# A nanobody against a helix-turn-helix protein

A phenylalanine near the end of a helix is the only aromatic residue at this site on the target, a helix-turn-helix protein from Hyphomicrobiales. The binder is a nanobody with three variable loops, CDR1 to CDR3. All structures and binding changes here are computed predictions, not experimental observations.

Target sequence: MAGVNVVLGAQLKAARALAGWSQGDLAERSGVGRSTIRNFEAGQSTPQLANLQTLQRTLEAAGVEFTNGDAPGVRYLGPPRDTTA

Starting nanobody: QVQLQESGGGLVQAGGSLRLSCKASGIIIRLFIVTWYRQAPGKERELVALIAKDGNAQTVDSVKGRFTISRDNVQNTVYLEMNNLKPEDTAVYYCNAQISRRLLAYWGQGTQVTVSS

Backbone model:
Amino acid sequence: MAGVNVVLGAQLKAARALAGWSQGDLAERSGVGRSTIRNFEAGQSTPQLANLQTLQRTLEAAGVEFTNGDAPGVRYLGPPRDTTA
Amino acid sequence: QVQLQESGGGLVQAGGSLRLSCKASGIIIRLFIVTWYRQAPGKERELVALIAKDGNAQTVDSVKGRFTISRDNVQNTVYLEMNNLKPEDTAVYYCNAQISRRLLAYWGQGTQVTVSS
Repeated sequence: MAGVNVVLGAQLKAARALAGWSQGDLAERSGVGRSTIRNFEAGQSTPQLANLQTLQRTLEAAGVEFTNGDAPGVRYLGPPRDTTA
Repeated sequence: QVQLQESGGGLVQAGGSLRLSCKASGIIIRLFIVTWYRQAPGKERELVALIAKDGNAQTVDSVKGRFTISRDNVQNTVYLEMNNLKPEDTAVYYCNAQISRRLLAYWGQGTQVTVSS
């Protein structure tokens, strides 16, 4: 699984804001502990990559896209559309 | 001026080993999350490994057991040890340094790794 992007704490915080979610909301929806989310966003720790992937997928399902590489950030694409599935 | 300089790439036969270096100047590398990315021709850049401020080192599943990321705080350098290299590991490898609380990224220029069969 070579495609996991690094989601920064700042990206996660911004993504939650775009989704309209508290840290508790994200924890409930993702299954990742709230303290893990809190500590990551505060810059105090980096979660295991599996947890980062889970958080990323949870927010992507809510319509958020994470960007990495040259210009790390987030953008809101809106709820996923069923165009080709 | 912040600079990340990658080195250690090259041409190697399958099964071989390389160690990449990412030497930092203008920052104290221990204070950053440092990530190795790679980009093969025609593909998107992908994460390979990271080392967090606290020394927590992680690799993606496709290179687990073959690649090791480490940090030498005295030399202000992060390394990627690559063992049992495969042709699919062929790519330009980039190091990246970021602070988790900010959307600020420093990038090296990349070093080419080519693995022949």

Numbering is sequential along each chain, with no antibody scheme applied. Replacements are always in the binder. Each candidate is compared with the parent sequence, the best design up to that point. The starting nanobody has no reliably placed binding pose, so its contacts cannot be assigned.

## The binder's three loops

Does T59S, which removes a methyl group from Thr59 in CDR2, help, hurt or make no difference?

Result: It is predicted to be about neutral. The pose remains uncertain, and the parent sequence stays.

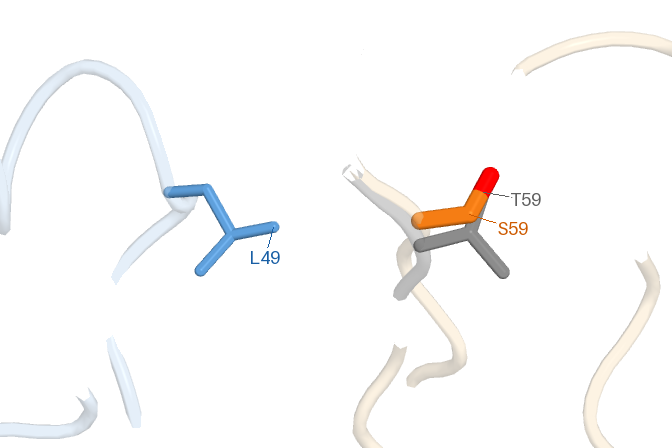
T59S near target Leu49, with the old side chain gray, the new one orange and target residues blue. Only one of the repeated predictions is pictured each time, with dashes for its possible hydrogen bonds; only those that persist from model to model count as bonds in the text.

Is the binder predicted to bind better or worse after T59K/Q98Y/S100M, which puts a positive charge in CDR2 and enlarges Gln98 and Ser100 in CDR3?

Result: Worse, by prediction. With no dependable pose, the loss cannot be traced to any one replacement.

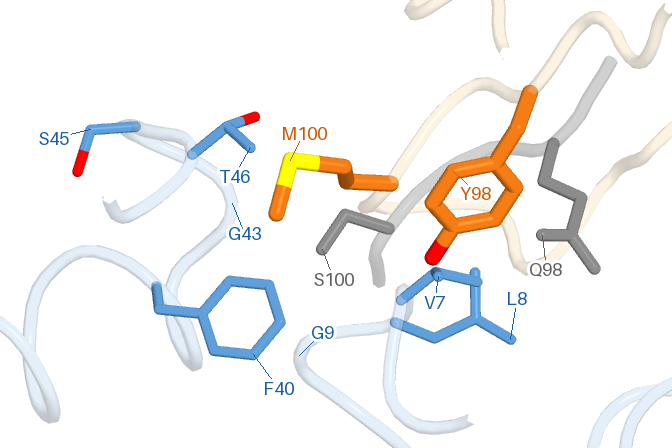
S100M and Q98Y with target Val7, Leu8, Gly9, Phe40, Gly43, Ser45 and Thr46.

Is I33T/S100V/R102Y harmful or helpful? It makes Ile33 in CDR1 polar, while CDR3 trades a serine hydroxyl and an arginine charge for more hydrophobic groups.

Result: Harmful, apparently, in the prediction. The binder still finds no settled position, so the cause is unclear.

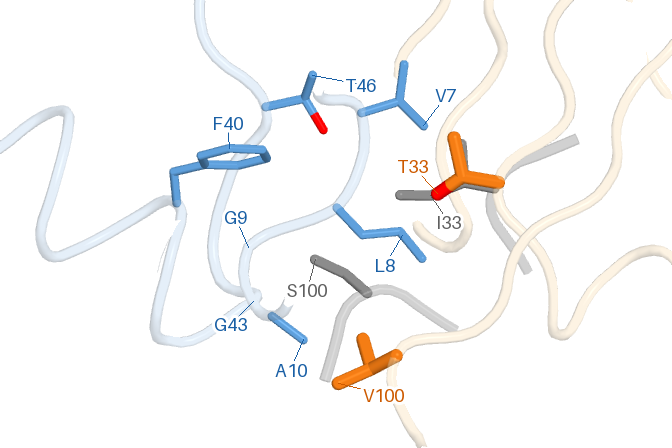
S100V and I33T with target Val7, Leu8, Gly9, Ala10, Phe40, Gly43 and Thr46.

Does L50I/Q58L, which moves the branch point of Leu50 and removes the amide of Gln58 in CDR2, leave predicted binding unchanged?

Result: No, predicted binding goes down. There are no trustworthy contacts to explain why.

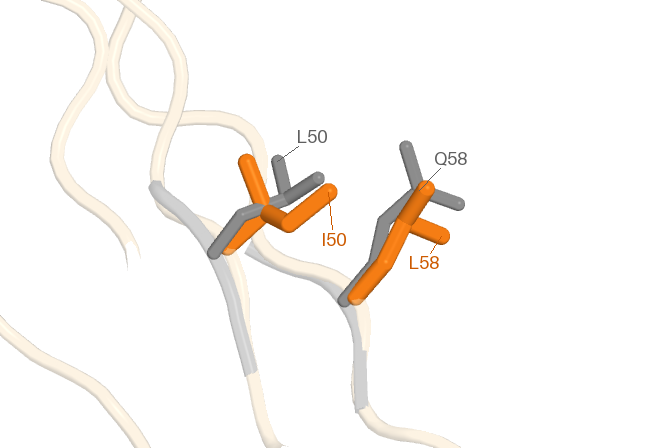
Q58L and L50I, with the old binder overlaid on the new pose and no target residue close enough to draw.

Does R30S, which removes the positive charge of Arg30 in CDR1, leave the binder better or worse than the parent sequence?

Result: Neither; computed binding looks about equal. The pose stays unresolved, and Arg30 is retained.

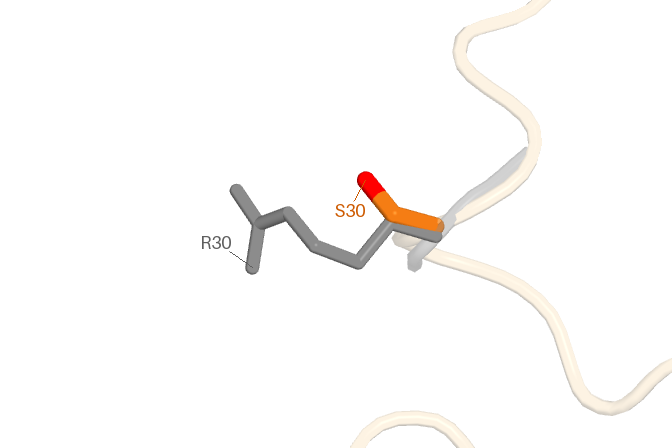
R30S, with no target residue close enough to draw.

Does K53H/Q58V/L103T affect modelled binding? It replaces Lys53 and Gln58 in CDR2 and makes Leu103 in CDR3 smaller and more polar.

Result: It seems to: predicted binding weakens. Gln58 has again given way to a hydrophobic residue, but other replacements and an uncertain pose prevent singling it out.

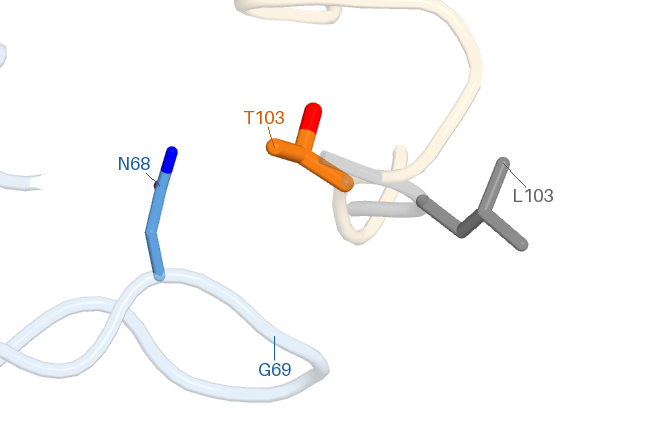
L103T near target Asn68 and Gly69, with the old binder overlaid on the new pose.

How does K53T/R101K rate: helpful, harmful or neutral? It removes a positive charge in CDR2 and keeps one in CDR3.

Result: Neutral, as modelled. No convincing pose emerges, and the starting nanobody remains the parent sequence.

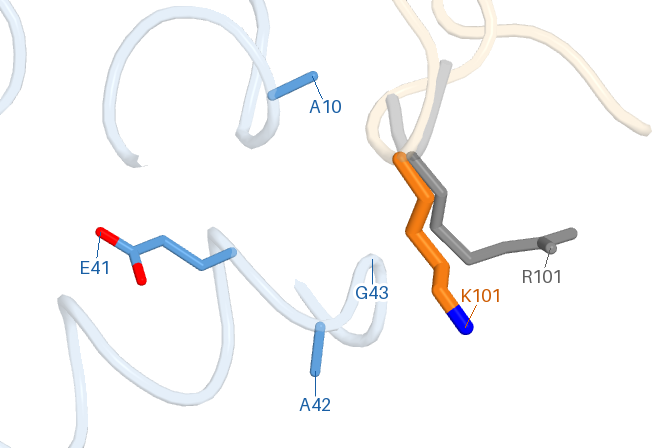
R101K with target Ala10, Glu41, Ala42 and Gly43.

## CDR3 and its surroundings

Is the binder expected to bind better or worse after S100Q/R101T, which lengthens Ser100 and swaps Arg101 for a short, uncharged residue?

Result: Better, by prediction, and a credible pose appears. Binder Gln100 forms a backbone-to-backbone hydrogen bond with target Gly9, lies against Gly43 and hydrogen-bonds to the backbone of Ser45. Binder Thr101 brushes target Ala10, Ala42 and Gly43.

Glycine and alanine leave the target's main chain accessible, which plausibly suits a reaching amide beside a compact neighbour. The replacements share the credit, and this candidate becomes the parent sequence.

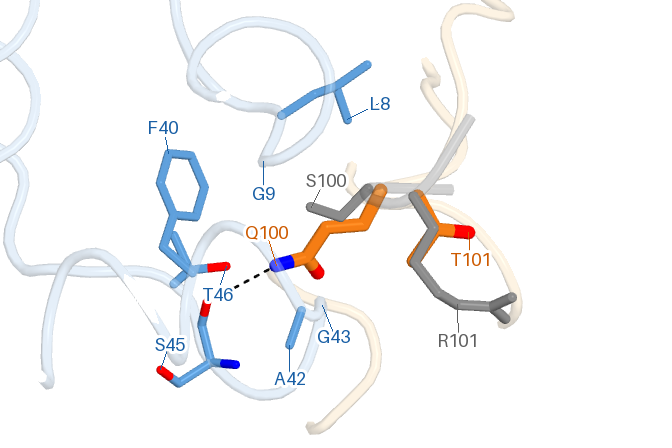
S100Q and R101T with target Leu8, Gly9, Phe40, Ala42, Gly43, Ser45 and Thr46.

Is A52H/I99K harmful or helpful? In the parent sequence, Ala52 in CDR2 grazes target Thr46, and Ile99 in CDR3 grazes target Leu8.

Result: Harmful, apparently: predicted binding drops and the pose becomes unreliable. A ring and a charge arrive together, so their effects cannot be separated.

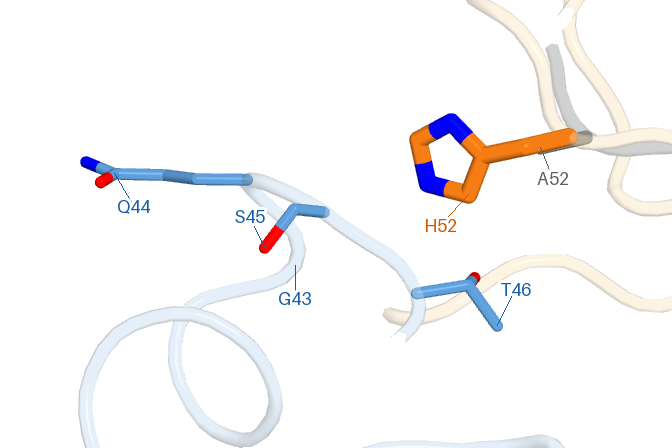
A52H with target Gly43, Gln44, Ser45 and Thr46.

Does A52H/A105S leave computed binding unchanged? Besides enlarging Ala52, it adds a hydroxyl to Ala105, which rests against target Pro72 from CDR3.

Result: No, computed binding goes down, and the pose is again uncertain. His52 is common to both recent candidates and may fit this parent sequence poorly, although it is not tested alone.

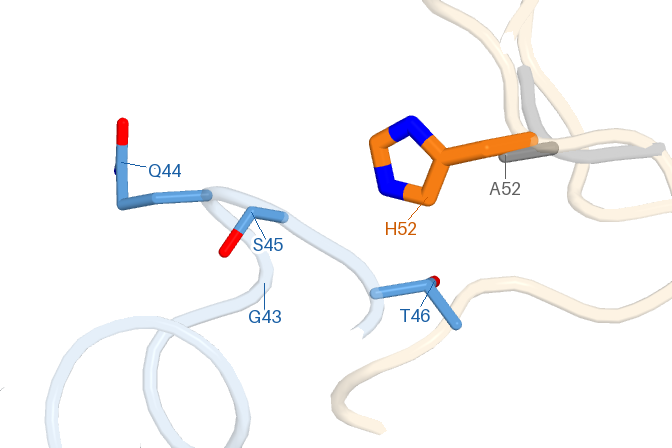
A52H beside the target stretch from Gly43 to Thr46.

Does Q98G leave the binder better or worse than the parent sequence? It removes the side chain of Gln98 in CDR3, which presses against target Leu8 and Pro72.

Result: Better, by a large predicted margin. Gly98 makes only glancing contact with Leu8, but binder Gln100 now lies against target Phe40 and hydrogen-bonds to its backbone. Framework Tyr37 loses its hydrogen bond to target Asn68.

This single replacement shows that a residue in contact is not necessarily useful. The polar glutamine may have crowded a hydrophobic spot, or glycine's flexibility may let CDR3 settle better. Gly98 is carried forward.

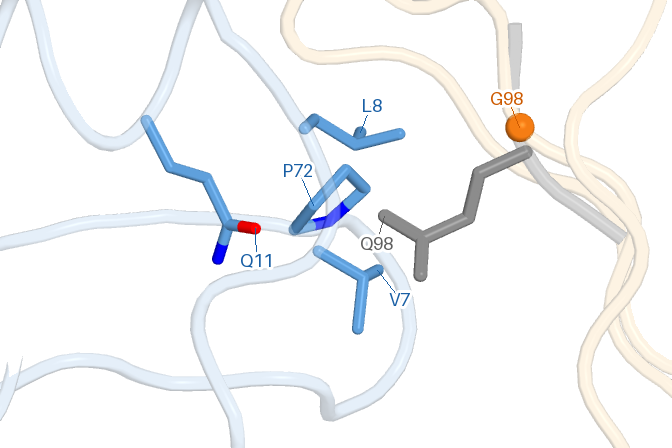
Q98G with target Val7, Leu8, Gln11 and Pro72.

Does I99K alone affect predicted binding? Binder Ile99 has only marginal contact with target Leu8.

Result: It doesn't appear to in the prediction. Lys99 skims Leu8 just as lightly, suggesting that this side chain points largely away from the target. That casts more suspicion on His52 in A52H/I99K, though the parent sequence has since changed. Ile99 stays.

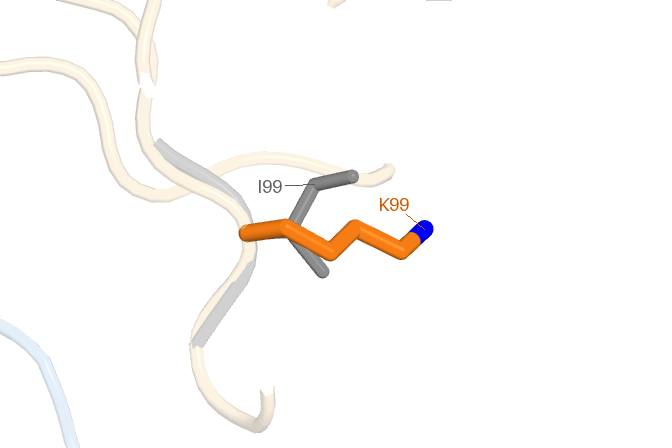
I99K, with no target residue close enough to draw.

## CDR2 and the loop around target Thr46

How does L50W/T101N rate: helpful, harmful or neutral? Leu50 in CDR2 nestles against target Thr46 and Leu49, while Thr101 in CDR3 now rests on target Ala42.

Result: It hurts predicted binding severely, and the binder loses its defined pose. Tryptophan may be too bulky for the space that leucine fills, or asparagine may suit Ala42 less well than threonine with its methyl group. The candidate is dropped.

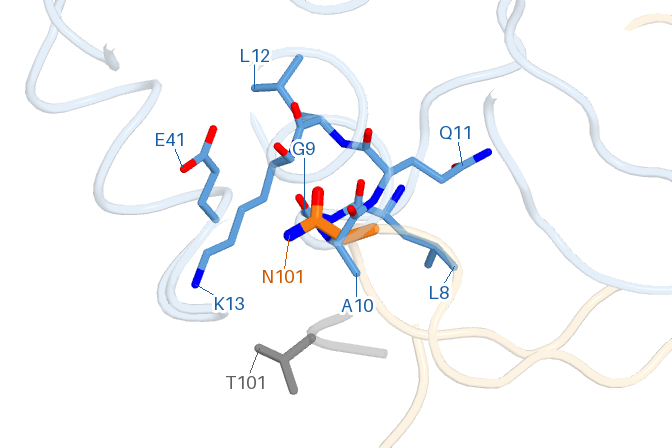
T101N with target Leu8 through Lys13 and Glu41, the variant overlaid on the earlier design's pose.

Is the binder predicted to bind better or worse after I33L/A52H/D54N? Binder Ile33 lightly touches target Val7, Leu8 and Thr46, Ala52 grazes Thr46, and Asp54 in CDR2 has no consistent partner.

Result: Better, by prediction. Binder Leu33 settles against target Val7. His52 lies along target Gln44, Ser45 and Thr46 and hydrogen-bonds to the backbones of Gly43 and Ser45, while Asn54 bonds to the backbone of Gln44. Binder Tyr37 regains its bond to Asn68, but Gln100 gives up its Phe40 contacts and its bond to Ser45.

Histidine and asparagine can donate hydrogen bonds to backbone carbonyls, which alanine and charged aspartate side chains cannot. Since His52 appeared in weaker candidates earlier, its value probably depends on context, perhaps Gly98 or its new companions. All three replacements enter the parent sequence, with none individually credited.

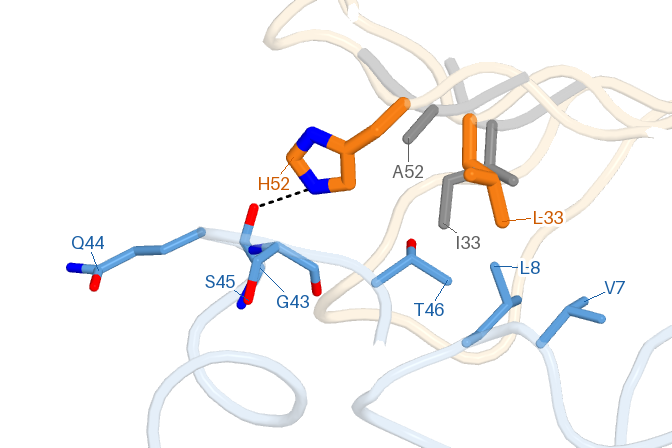
A52H and I33L with target Val7, Leu8 and Gly43 through Thr46.

Is H52A/I99R/A105S harmful or helpful? Binder His52 holds the target loop from Gly43 to Thr46, Ile99 skims Leu8, and Ala105 sits against Pro72.

Result: Harmful, apparently, as modelled. Ala52 keeps only a faint touch on Thr46, and binder Asn54 loses its bond to Gln44, although Leu33 gains contact with Thr46. Arg99 and Ser105 keep their predecessors' contacts. Losing the histidine's hydrogen bonds is the likeliest cause, but the other replacements may contribute. The parent sequence stays.

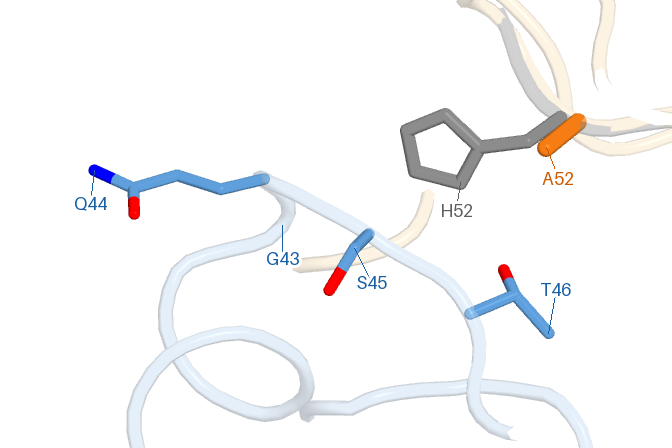
H52A with target Gly43, Gln44, Ser45 and Thr46.

Does L33F/Q58N leave modelled binding unchanged? Binder Leu33 contacts target Val7, while Gln58 hydrogen-bonds to the backbones of target Pro47 and Leu49 and lies against Gln48 and Leu49.

Result: No, predicted binding falls sharply. Phe33 spreads across Val7, Leu8 and Thr46, but Asn58 retains only contact with Leu49, and binder His52 no longer rests on Thr46. Asparagine, one carbon shorter than glutamine, probably cannot reach the backbone. The phenyl ring may also crowd the histidine. Neither replacement is kept.

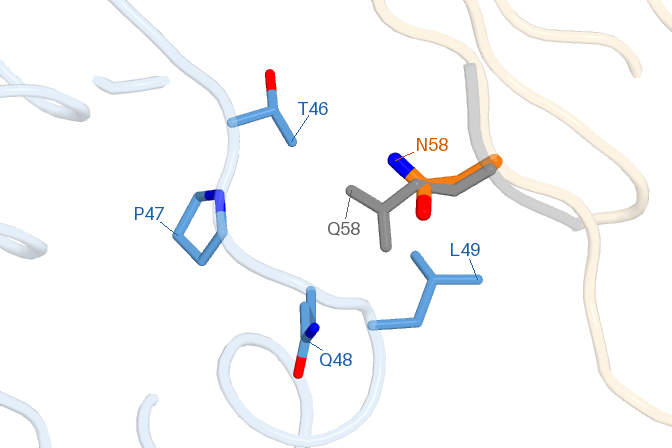
Q58N with target Thr46, Pro47, Gln48 and Leu49.

## The whole interface

The best design carries I33L/A52H/D54N/Q98G/S100Q/R101T. It is predicted to bind far better than the starting nanobody, with moderate confidence in the modelled interface.

Final nanobody: QVQLQESGGGLVQAGGSLRLSCKASGIIIRLFLVTWYRQAPGKERELVALIHKNGNAQTVDSVKGRFTISRDNVQNTVYLEMNNLKPEDTAVYYCNAGIQTRLLAYWGQGTQVTVSS

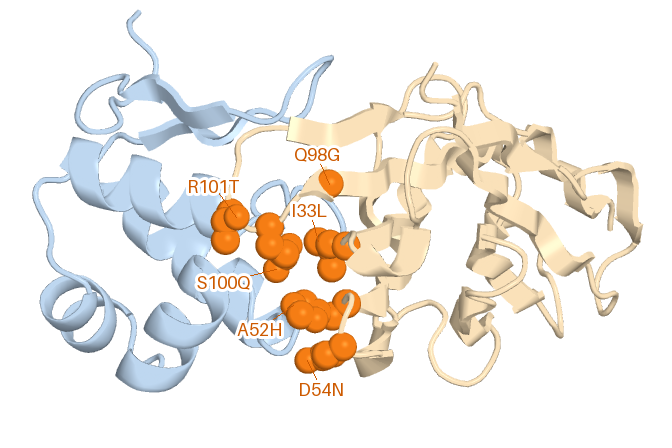
The final complex, with the target pale blue, the binder pale orange and side chains that differ from the start as orange spheres.

The predictions favor a binder that hydrogen-bonds to the target's exposed backbone from Gly43 to Leu49. In CDR2, that means His52, Asn54 and the full reach of Gln58, with medium-sized hydrophobic residues nearby: Leu50 against target Thr46 and Leu49, and CDR1 Leu33 against Val7.

In CDR3, they favor glycine at 98, the clearest single gain, along with Gln100 and a compact Thr101. Gln100 pairs its backbone with target Gly9 and Ala10 and rests on Gly43, while Thr101 meets Ala42. Binder Leu103 covers target Ala10 and Gln11, and Ala105 meets Pro72. Position 99 tolerates lysine.

The framework also contributes. Binder Tyr37 and Trp107 engage target Asn68, with Trp107 bonding to the Gly69 backbone, and binder Glu46, Leu47 and Val60 meet the target's N-terminus.

The predictions argue against restoring glutamine at 98. More tentatively, because these replacements come only in combinations, they disfavor large aromatics at 33 or 50, shorter or hydrophobic residues at 58, serine at 105, and His52 without its supporting context.